# Antibody variants against a Herbaspirillum WGR domain-containing protein

Target, a WGR domain-containing protein from Herbaspirillum: MKKIEFNGYLIVYLTDNLFGRWRGSFAVLKNRAEVSRGSLPLQARSAEDAESELLAAAKRCMAHPLAA

Starting antibody Fv, with heavy and light chains each numbered sequentially: VH: EVQLLESGGGLVQPGGSLRLSCAASGFTSWTDTMSWVRQAPGKGLEWVSSILFFFGFIYYADSVKGRFTISRDNSKNTLYLQMNSLRAEDTAVYYCAREDEDFDDDNNFSVVWGQGTTVTVSS VL: QAVLTQPASLSASPGASASLTCTLRSGINVGRYYIYWYQQKPGSPPQYLLRYKSDSNKQQGSGVPSRFSGSKDASANAGILLISGLQSEDEADYYCMIIHNNLWVFGGGTKLTVL

In silico complex, binder last:
């Protein structure tokens, strides 16, 4: 499980490959509290590209922190 | 301080089943990773399975896929390993291990091992 | 080809230093991984010593003496456990481990003899 700080948030994330398809999960934390979470299939063809794709998705969720 | 205690080992015939338990005492958190690692007599350490509590992901070594199932009971702070279709090569001491990592600081990290429980698969 | 390779044995004198290597398979870059180190004495469970990714991303296990330290040799694609001021109680098996594709991968272990 990996993590990165971005704009005062902590993004915790994981990618794996299931049956030849990349997938990822992330959680965005602020002050040790989870603000948002997501899981999605990824279009990437490599582990490095899968992580980049997942982090981009996580950063978009940070732009919209108010979930209903 | 976290302590781990394994139980459920014993002598079983090939094709038999056992369920191992790992009771955790002390504080547990949703950020923990718990694992089973085994060691055959006179051999090195071999990872068996992990559960990443935070995302709920479960991983198995190829040698045990389809035969072993890792699970946990959060209400009892207990990790389980259900072992089915046991083979002679599954004979080992089975250790439970717990990783605890602070999300805020990579340098706030700990790993704790239990004392092990012995599984012997023999005719 | 093994993912992690450790020499089977190493000997060193009391008071000397021992340098235990953990070499990653070609195609797996040591710079990207925490290298975890464990000590195991006969009849006992493994004990966590430390992990090392870089000088700013490292962690010493609780109660582990500061004479145990981690480093890397990038040209050899290897993690290194350095034990300085060797004592007789350092005689043990030492395992390295990485988490690769979310799986734990152990080295074969090195038996350290202190003579």
């Amino acid at each position: 499980m990996k993590k990165i700080e971005f704009n005062g948030y902590l993004i915790v994330y994981l990618t794996d490959n299931l049956f030849g398809r990349w997938r990822g999960s992330f959680a965005v934390l602020k002050n040790r509290a989870e603000v948002s979470r997501g899981s999605l299939p990824l279009q990437a063809r490599s582990a490095e590209d899968a992580e980049s794709e997942l982090l981009a998705a996580a950063k978009r969720c940070m732009a919209h922190p108010l979930a209903a | 301080e976290v302590q781990l205690l394994e139980s459920g080992g014993g002598l079983v015939q090939p094709g038999g089943s056992l369920r191992l338990s790992c009771a955790a005492s002390g504080f547990t958190s949703w950020t923990d990773t718990m694992s089973w690692v085994r060691q055959a007599p006179g051999k090195g350490l071999e990872w068996v399975s992990s559960i990443l509590f935070f995302f709920g992901f479960i991983y198995y070594a190829d040698s045990v896929k389809g035969r072993f199932t890792i699970s946990r009971d959060n209400s009892k702070n207990t990790l389980y390993l259900q072992m089915n279709s046991l083979r002679a090569e599954d004979t080992a001491v089975y250790y439970c291990a717990r990783e605890d990592e602070d999300f805020d600081d990579d340098n706030n990290f700990s790993v704790v091992w239990g004392q092990g429980t012995t599984v012997t698969v023999s005719s | 080809q093994a993912v992690l390779t450790q020499p089977a044995s190493l000997s060193a004198s009391p008071g000397a230093s021992a340098s235990l290597t953990c070499t990653l398979r070609s195609g797996i870059n040591v710079g990207r991984y925490y290298i975890y180190w464990y000590q195991q004495k006969p009849g006992s469970p493994p004990q966590y010593l430390l992990r090392y990714k870089s000088d700013s991303n490292k962690q010493q296990g609780s109660g582990v003496p500061s004479r145990f330290s981690g480093s890397k040799d990038a040209s050899a694609n290897a993690g290194i456990l350095l034990i300085s001021g060797l004592q007789s109680e350092d005689e043990a098996d030492y395992y390295c481990m990485i988490i690769h594709n979310n799986l734990w991968v152990f080295g074969g272990g090195t038996k350290l003899t202190v003579l």

Every structure and binding outcome here is predicted by computation, not measured.

1. Could heavy F57Y give the starting design a tighter hold on the target? Result: Yes, a tighter hold is predicted, and this variant becomes the current lead. In CDR-H2, heavy Phe57 rests against target Leu14 and Ser25. Tyrosine keeps both contacts, reaches target Asp16 and Arg23, and hydrogen-bonds to Ser25. Its hydroxyl seems to suit this polar patch of strand, although heavy Leu52 loses its packing on target Leu14 and heavy Glu101 its salt bridge to target Lys3.

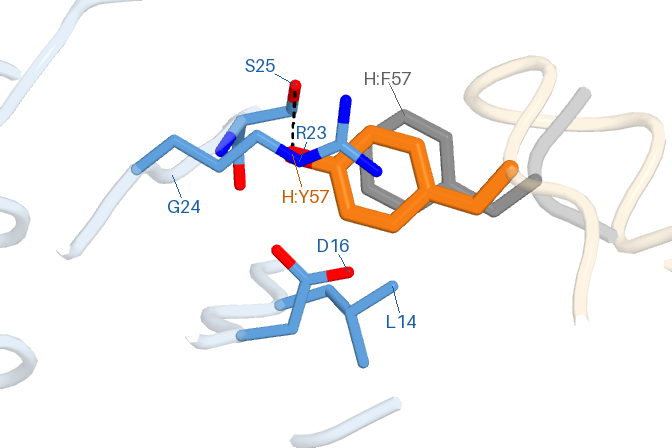
Heavy F57Y, with the old side chain gray, the new one orange, and target residues including Leu14, Asp16, Arg23 and Ser25 blue. Here and below, any dashes link polar atoms that lie close in one sampled model; the text goes by what most predictions agree on, which may be fewer bonds.

2. Is heavy F55I likely to hurt the interaction? Result: Yes, it likely hurts badly. Heavy Phe55, also in CDR-H2, lies against target Met1 and the strand residues Val12, Tyr13, Leu14, Ser25, Phe26 and Ala27. The isoleucine variant cannot be placed reliably, so its contacts are unknown, but a short, branched side chain may cover this surface poorly.

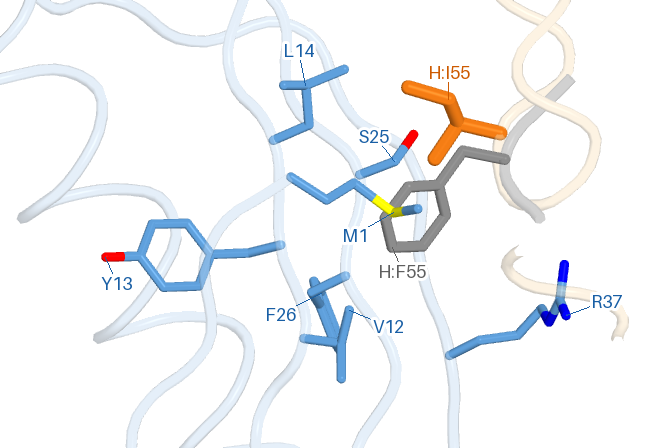
Heavy F55I beside target Met1, Val12, Tyr13 and Leu14.

3. In the model, does heavy F55L tighten or loosen the complex? Result: It loosens the modelled complex. Leucine keeps the ring's contacts with target Met1, Tyr13 and Phe26 but loses Val12, Leu14, Ser25 and Ala27. New salt bridges, from heavy Glu101 to target Lys3 and light Arg32 to target Glu48, do not compensate. Hydrophobicity alone appears insufficient here.

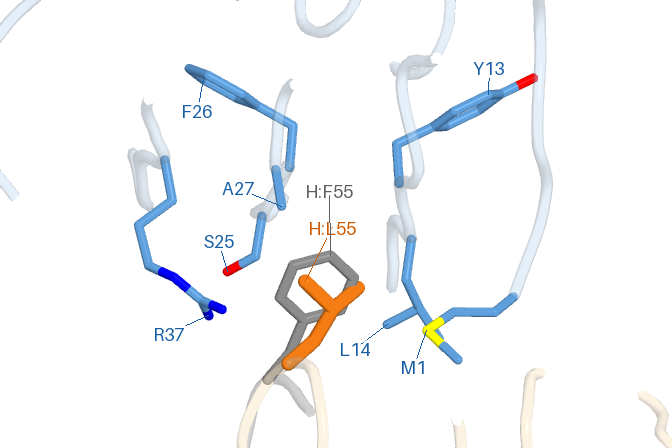
Heavy F55L beside target Met1, Tyr13, Leu14 and Phe26.

4. How do heavy F55L and heavy D102P together affect recognition of the target? Result: Predicted recognition suffers. Leucine misses target Ser25 and Ala27. In CDR-H3, proline trades the salt bridge between heavy Asp102 and target Arg32 for a backbone hydrogen bond to target Lys3, while neighbouring heavy Phe103 loses contacts with target Met1, Lys3 and Val12. F55L is unfavourable alone, so proline's share is unclear.

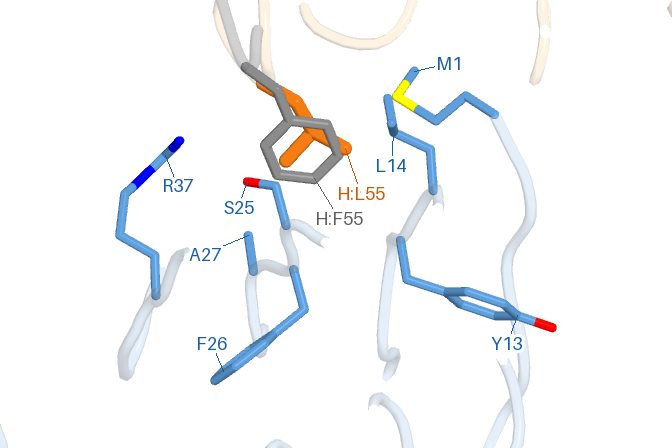
Heavy F55L with target Met1, Tyr13, Ser25 and Ala27.

5. Could heavy D104Y tighten the binder's hold? Result: Yes, the predicted hold is much tighter, and D104Y joins F57Y in the current lead. Heavy Asp104, in CDR-H3, forms a salt bridge with Arg32 in a target loop. Tyrosine gives up that charge pairing but still lies against Arg32, hydrogen-bonds to its backbone, and reaches target Leu10 and Leu29. Covering these leucines while anchored to the loop plausibly explains the gain, even though heavy Phe103 no longer touches Leu10.

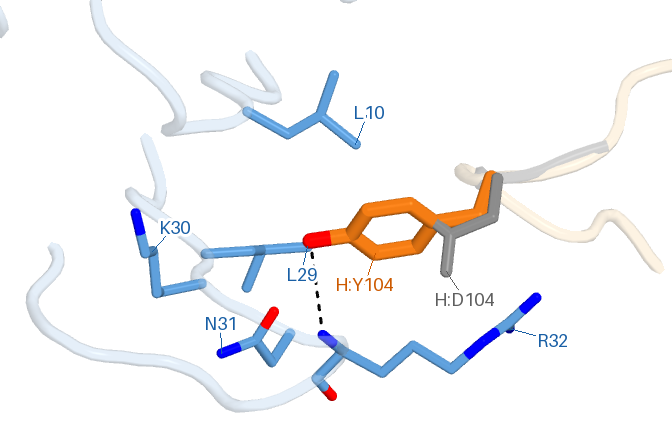
Heavy D104Y beside target Leu10, Leu29 and Arg32.

6. Is heavy Y104T likely to harm the interaction? Result: Yes, it is expected to weaken it. Threonine touches and hydrogen-bonds to target Arg32 but lacks tyrosine's contacts with Leu10 and Leu29. A polar link to the arginine alone seems not to be enough.

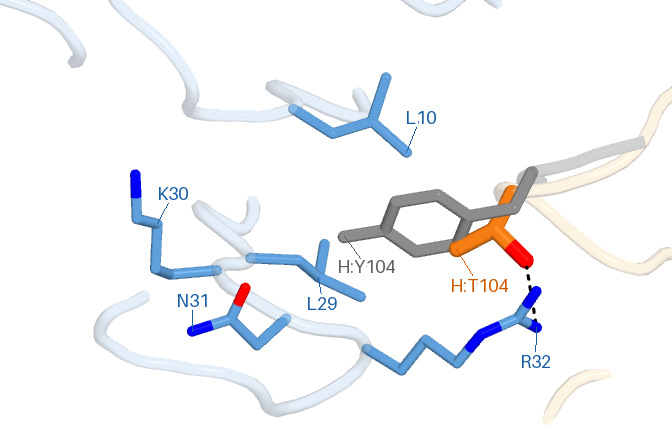
Heavy Y104T beside target Leu10, Leu29 and Arg32.

7. Does heavy W30F tighten or loosen the modelled complex? Result: Neither; the prediction is about the same, and the current lead keeps tryptophan. Neither ring at this CDR-H1 position makes lasting contact with the target, which fits the lack of effect.

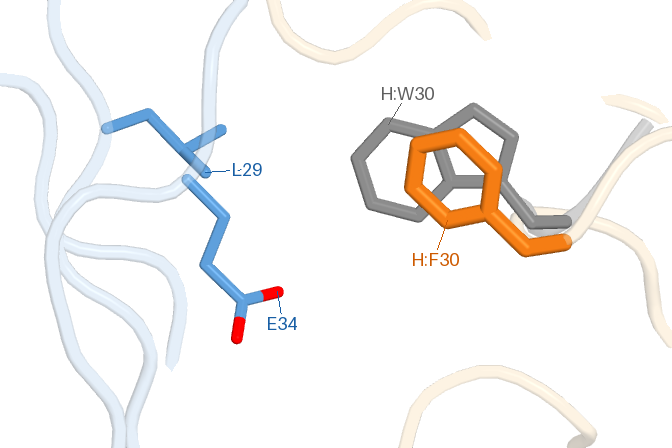
Heavy W30F with target Leu29 and Glu34.

8. What do heavy F55L and heavy Y104I together do to recognition? Result: Predicted recognition suffers greatly. Heavy Leu55 loses target Val12, Leu14 and Ala27. Heavy Ile104 touches only target Arg32, without tyrosine's leucine contacts or backbone hydrogen bond. Thinner packing at both sites probably outweighs a new hydrogen bond from heavy Tyr57 to the backbone of target Ser25.

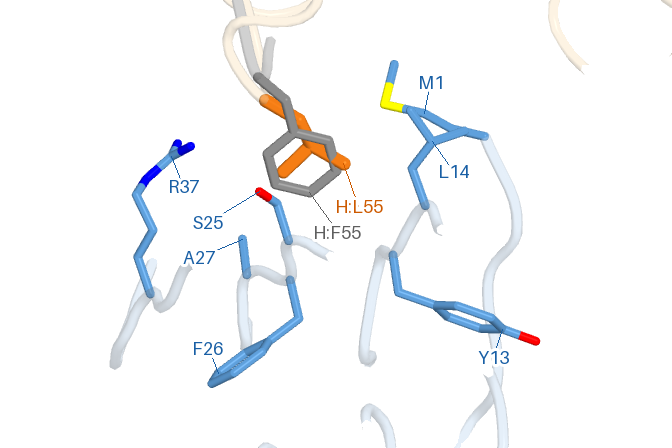
Heavy F55L with target Met1, Leu14, Phe26 and Ala27.

9. Could heavy Y104V give a firmer hold on the target? Result: No, a looser hold is predicted. Valine touches target Arg32 but appears too short to reach Leu10 and Leu29, and it has no hydroxyl to offer the loop backbone. Heavy Phe54 also loses contact with target Val12.

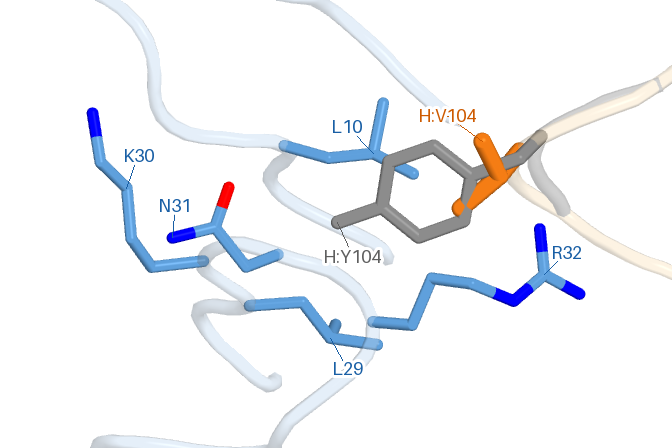
Heavy Y104V beside target Leu10, Leu29 and Arg32.

10. Are heavy D102E and heavy Y104I together likely to hurt the interaction? Result: Yes, the predicted harm is large. Glutamate keeps aspartate's charge but loses the salt bridge, only grazing target Lys3 and Arg32. Isoleucine again contacts only target Arg32. Heavy Leu52 and Phe103 gain packing on target Leu14 and Lys3, respectively, without rescuing the variant. Neither replacement is tested alone, so their effects cannot be separated.

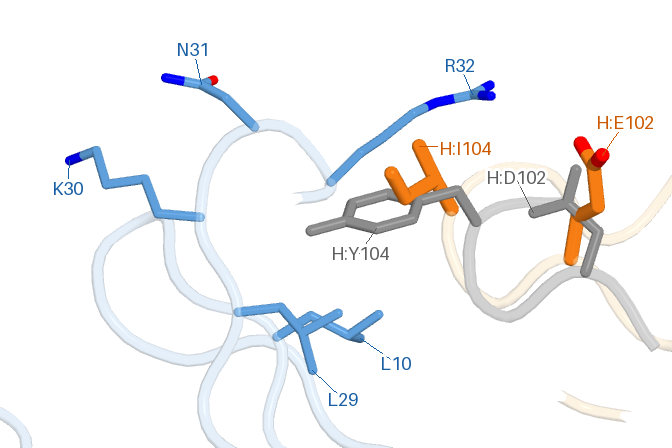
Heavy Y104I and D102E with target Leu10, Leu29 and Arg32.

11. In the model, do heavy F54Y and heavy F55S tighten or loosen the complex? Result: They loosen the modelled complex greatly. Heavy Tyr54 keeps phenylalanine's packing on target Met1, Val12 and Ala27, while its backbone hydrogen bond moves from target Arg37 to Ser25. Heavy Ser55 merely brushes the target. Heavy Tyr57 trades its hydrogen bond with target Ser25 for one to the Gly24 backbone, and light Asn102 loses its bond to the target Thr15 backbone. Losing the heavy Phe55 ring may contribute, but this pair does not isolate it.

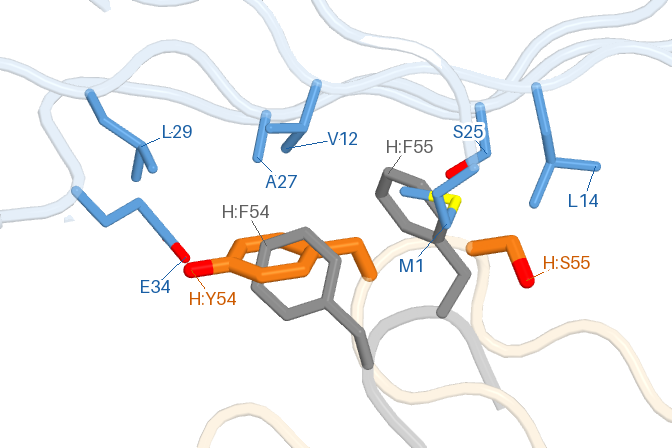
Heavy F54Y and F55S with target Met1, Val12, Leu14, Ser25 and Ala27.

12. How does recognition respond to heavy Y104H with light R32D? Result: Recognition is predicted to decline. Histidine keeps contact with target Leu10 and Arg32 but loses Leu29 and the backbone hydrogen bond. In CDR-L1, light Arg32 pairs with target Glu48, whereas the negatively charged light Asp32 finds no stable partner. Either loss could matter.

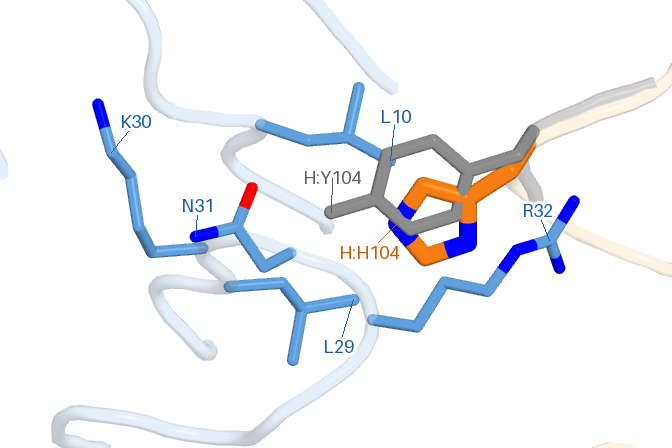
Heavy Y104H beside target Leu10, Leu29 and Arg32.

13. Could heavy Y104M strengthen the hold? Result: No, the computed hold is looser. Although long and hydrophobic, methionine contacts only target Arg32, losing both leucines and the backbone hydrogen bond. A flexible chain seems a poor substitute for a rigid ring with a hydroxyl.

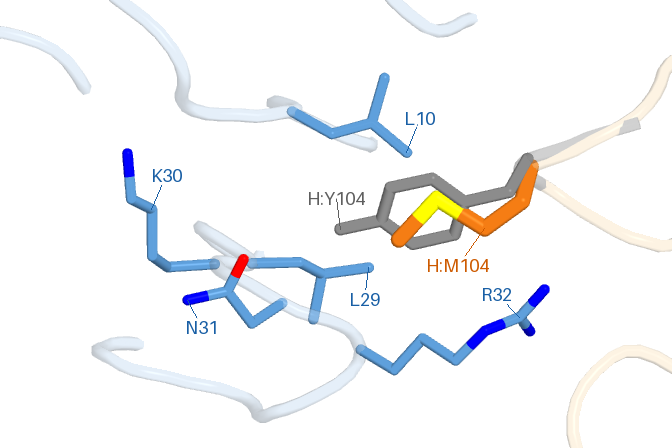
Heavy Y104M beside target Leu10, Leu29 and Arg32.

14. Are heavy W30S and heavy L52I together likely to harm the interaction? Result: No, they are predicted to help, and both enter the current lead. In CDR-H2, heavy Leu52 only skims target Met1 and Leu14, whereas isoleucine settles against Met1. Heavy position 30 has no persistent target contact before or after. Closer hydrophobic packing is a possible explanation, but neither replacement can be credited alone.

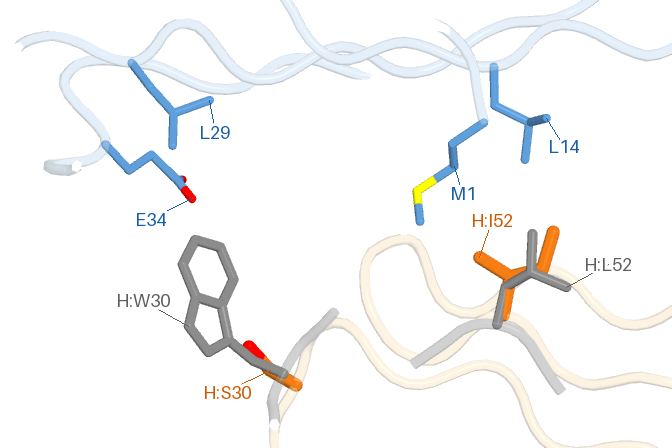
Heavy L52I and W30S with target Met1, Leu14, Leu29 and Glu34.

15. Does heavy F55Y tighten or loosen the computed complex? Result: It is predicted to loosen it greatly. Tyrosine adds hydrogen bonds to the backbone of target Val12 and Tyr13 but loses Phe26 and Ala27, and heavy Ile52 and Phe54 both lose target Met1. Accommodating the hydroxyl may shift the ring and its neighbours, costing more than the new bonds repay.

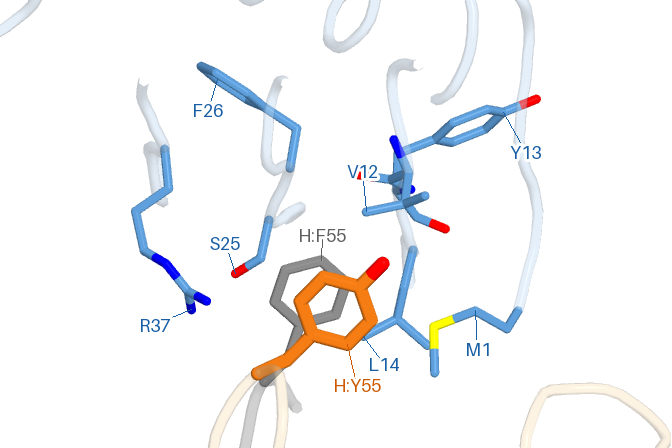
Heavy F55Y beside target Met1, Val12, Tyr13 and Phe26.

The best design overall is variant 14, carrying heavy W30S, L52I, F57Y and D104Y. It is predicted to bind far better than the start, with a confidently modelled interface.

Final sequence: VH: EVQLLESGGGLVQPGGSLRLSCAASGFTSSTDTMSWVRQAPGKGLEWVSSIIFFFGYIYYADSVKGRFTISRDNSKNTLYLQMNSLRAEDTAVYYCAREDEDFYDDNNFSVVWGQGTTVTVSS VL: QAVLTQPASLSASPGASASLTCTLRSGINVGRYYIYWYQQKPGSPPQYLLRYKSDSNKQQGSGVPSRFSGSKDASANAGILLISGLQSEDEADYYCMIIHNNLWVFGGGTKLTVL

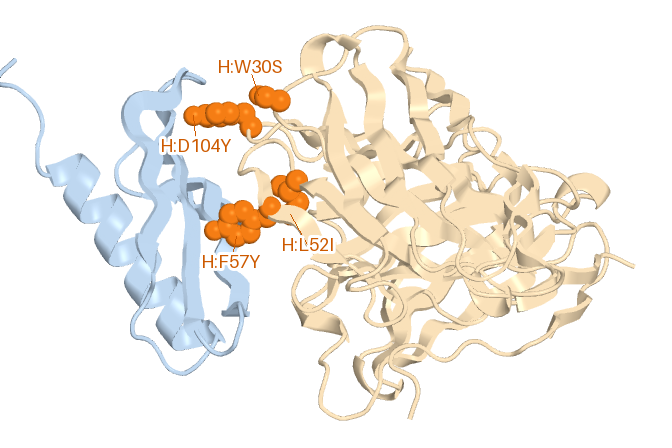
The final complex, with the target pale blue, the binder pale orange, and the side chains from heavy W30S, L52I, F57Y and D104Y as orange spheres.

Against this target, the predictions favor aromatic side chains matched to their surroundings. Heavy position 55 prefers phenylalanine, spread across the largely hydrophobic strand surface. Heavy positions 57 and 104 prefer tyrosine, which combines packing with hydrogen bonds to target Ser25 and the target Arg32 backbone, respectively. Heavy Ile52, Phe54 and Phe103 add hydrophobic cover around target Met1. Salt bridges join heavy Asp102 to target Arg32 and heavy Asp106 to target Lys3, while hydrogen bonds join heavy Tyr59 to target Asp16 and light Asn102 to the target Thr15 backbone.

The predictions argue against aliphatic or small polar side chains at heavy 55 and 104, and against tyrosine at heavy 55. An added hydroxyl appears to help where the ring keeps its packing and to hurt where that packing is disturbed.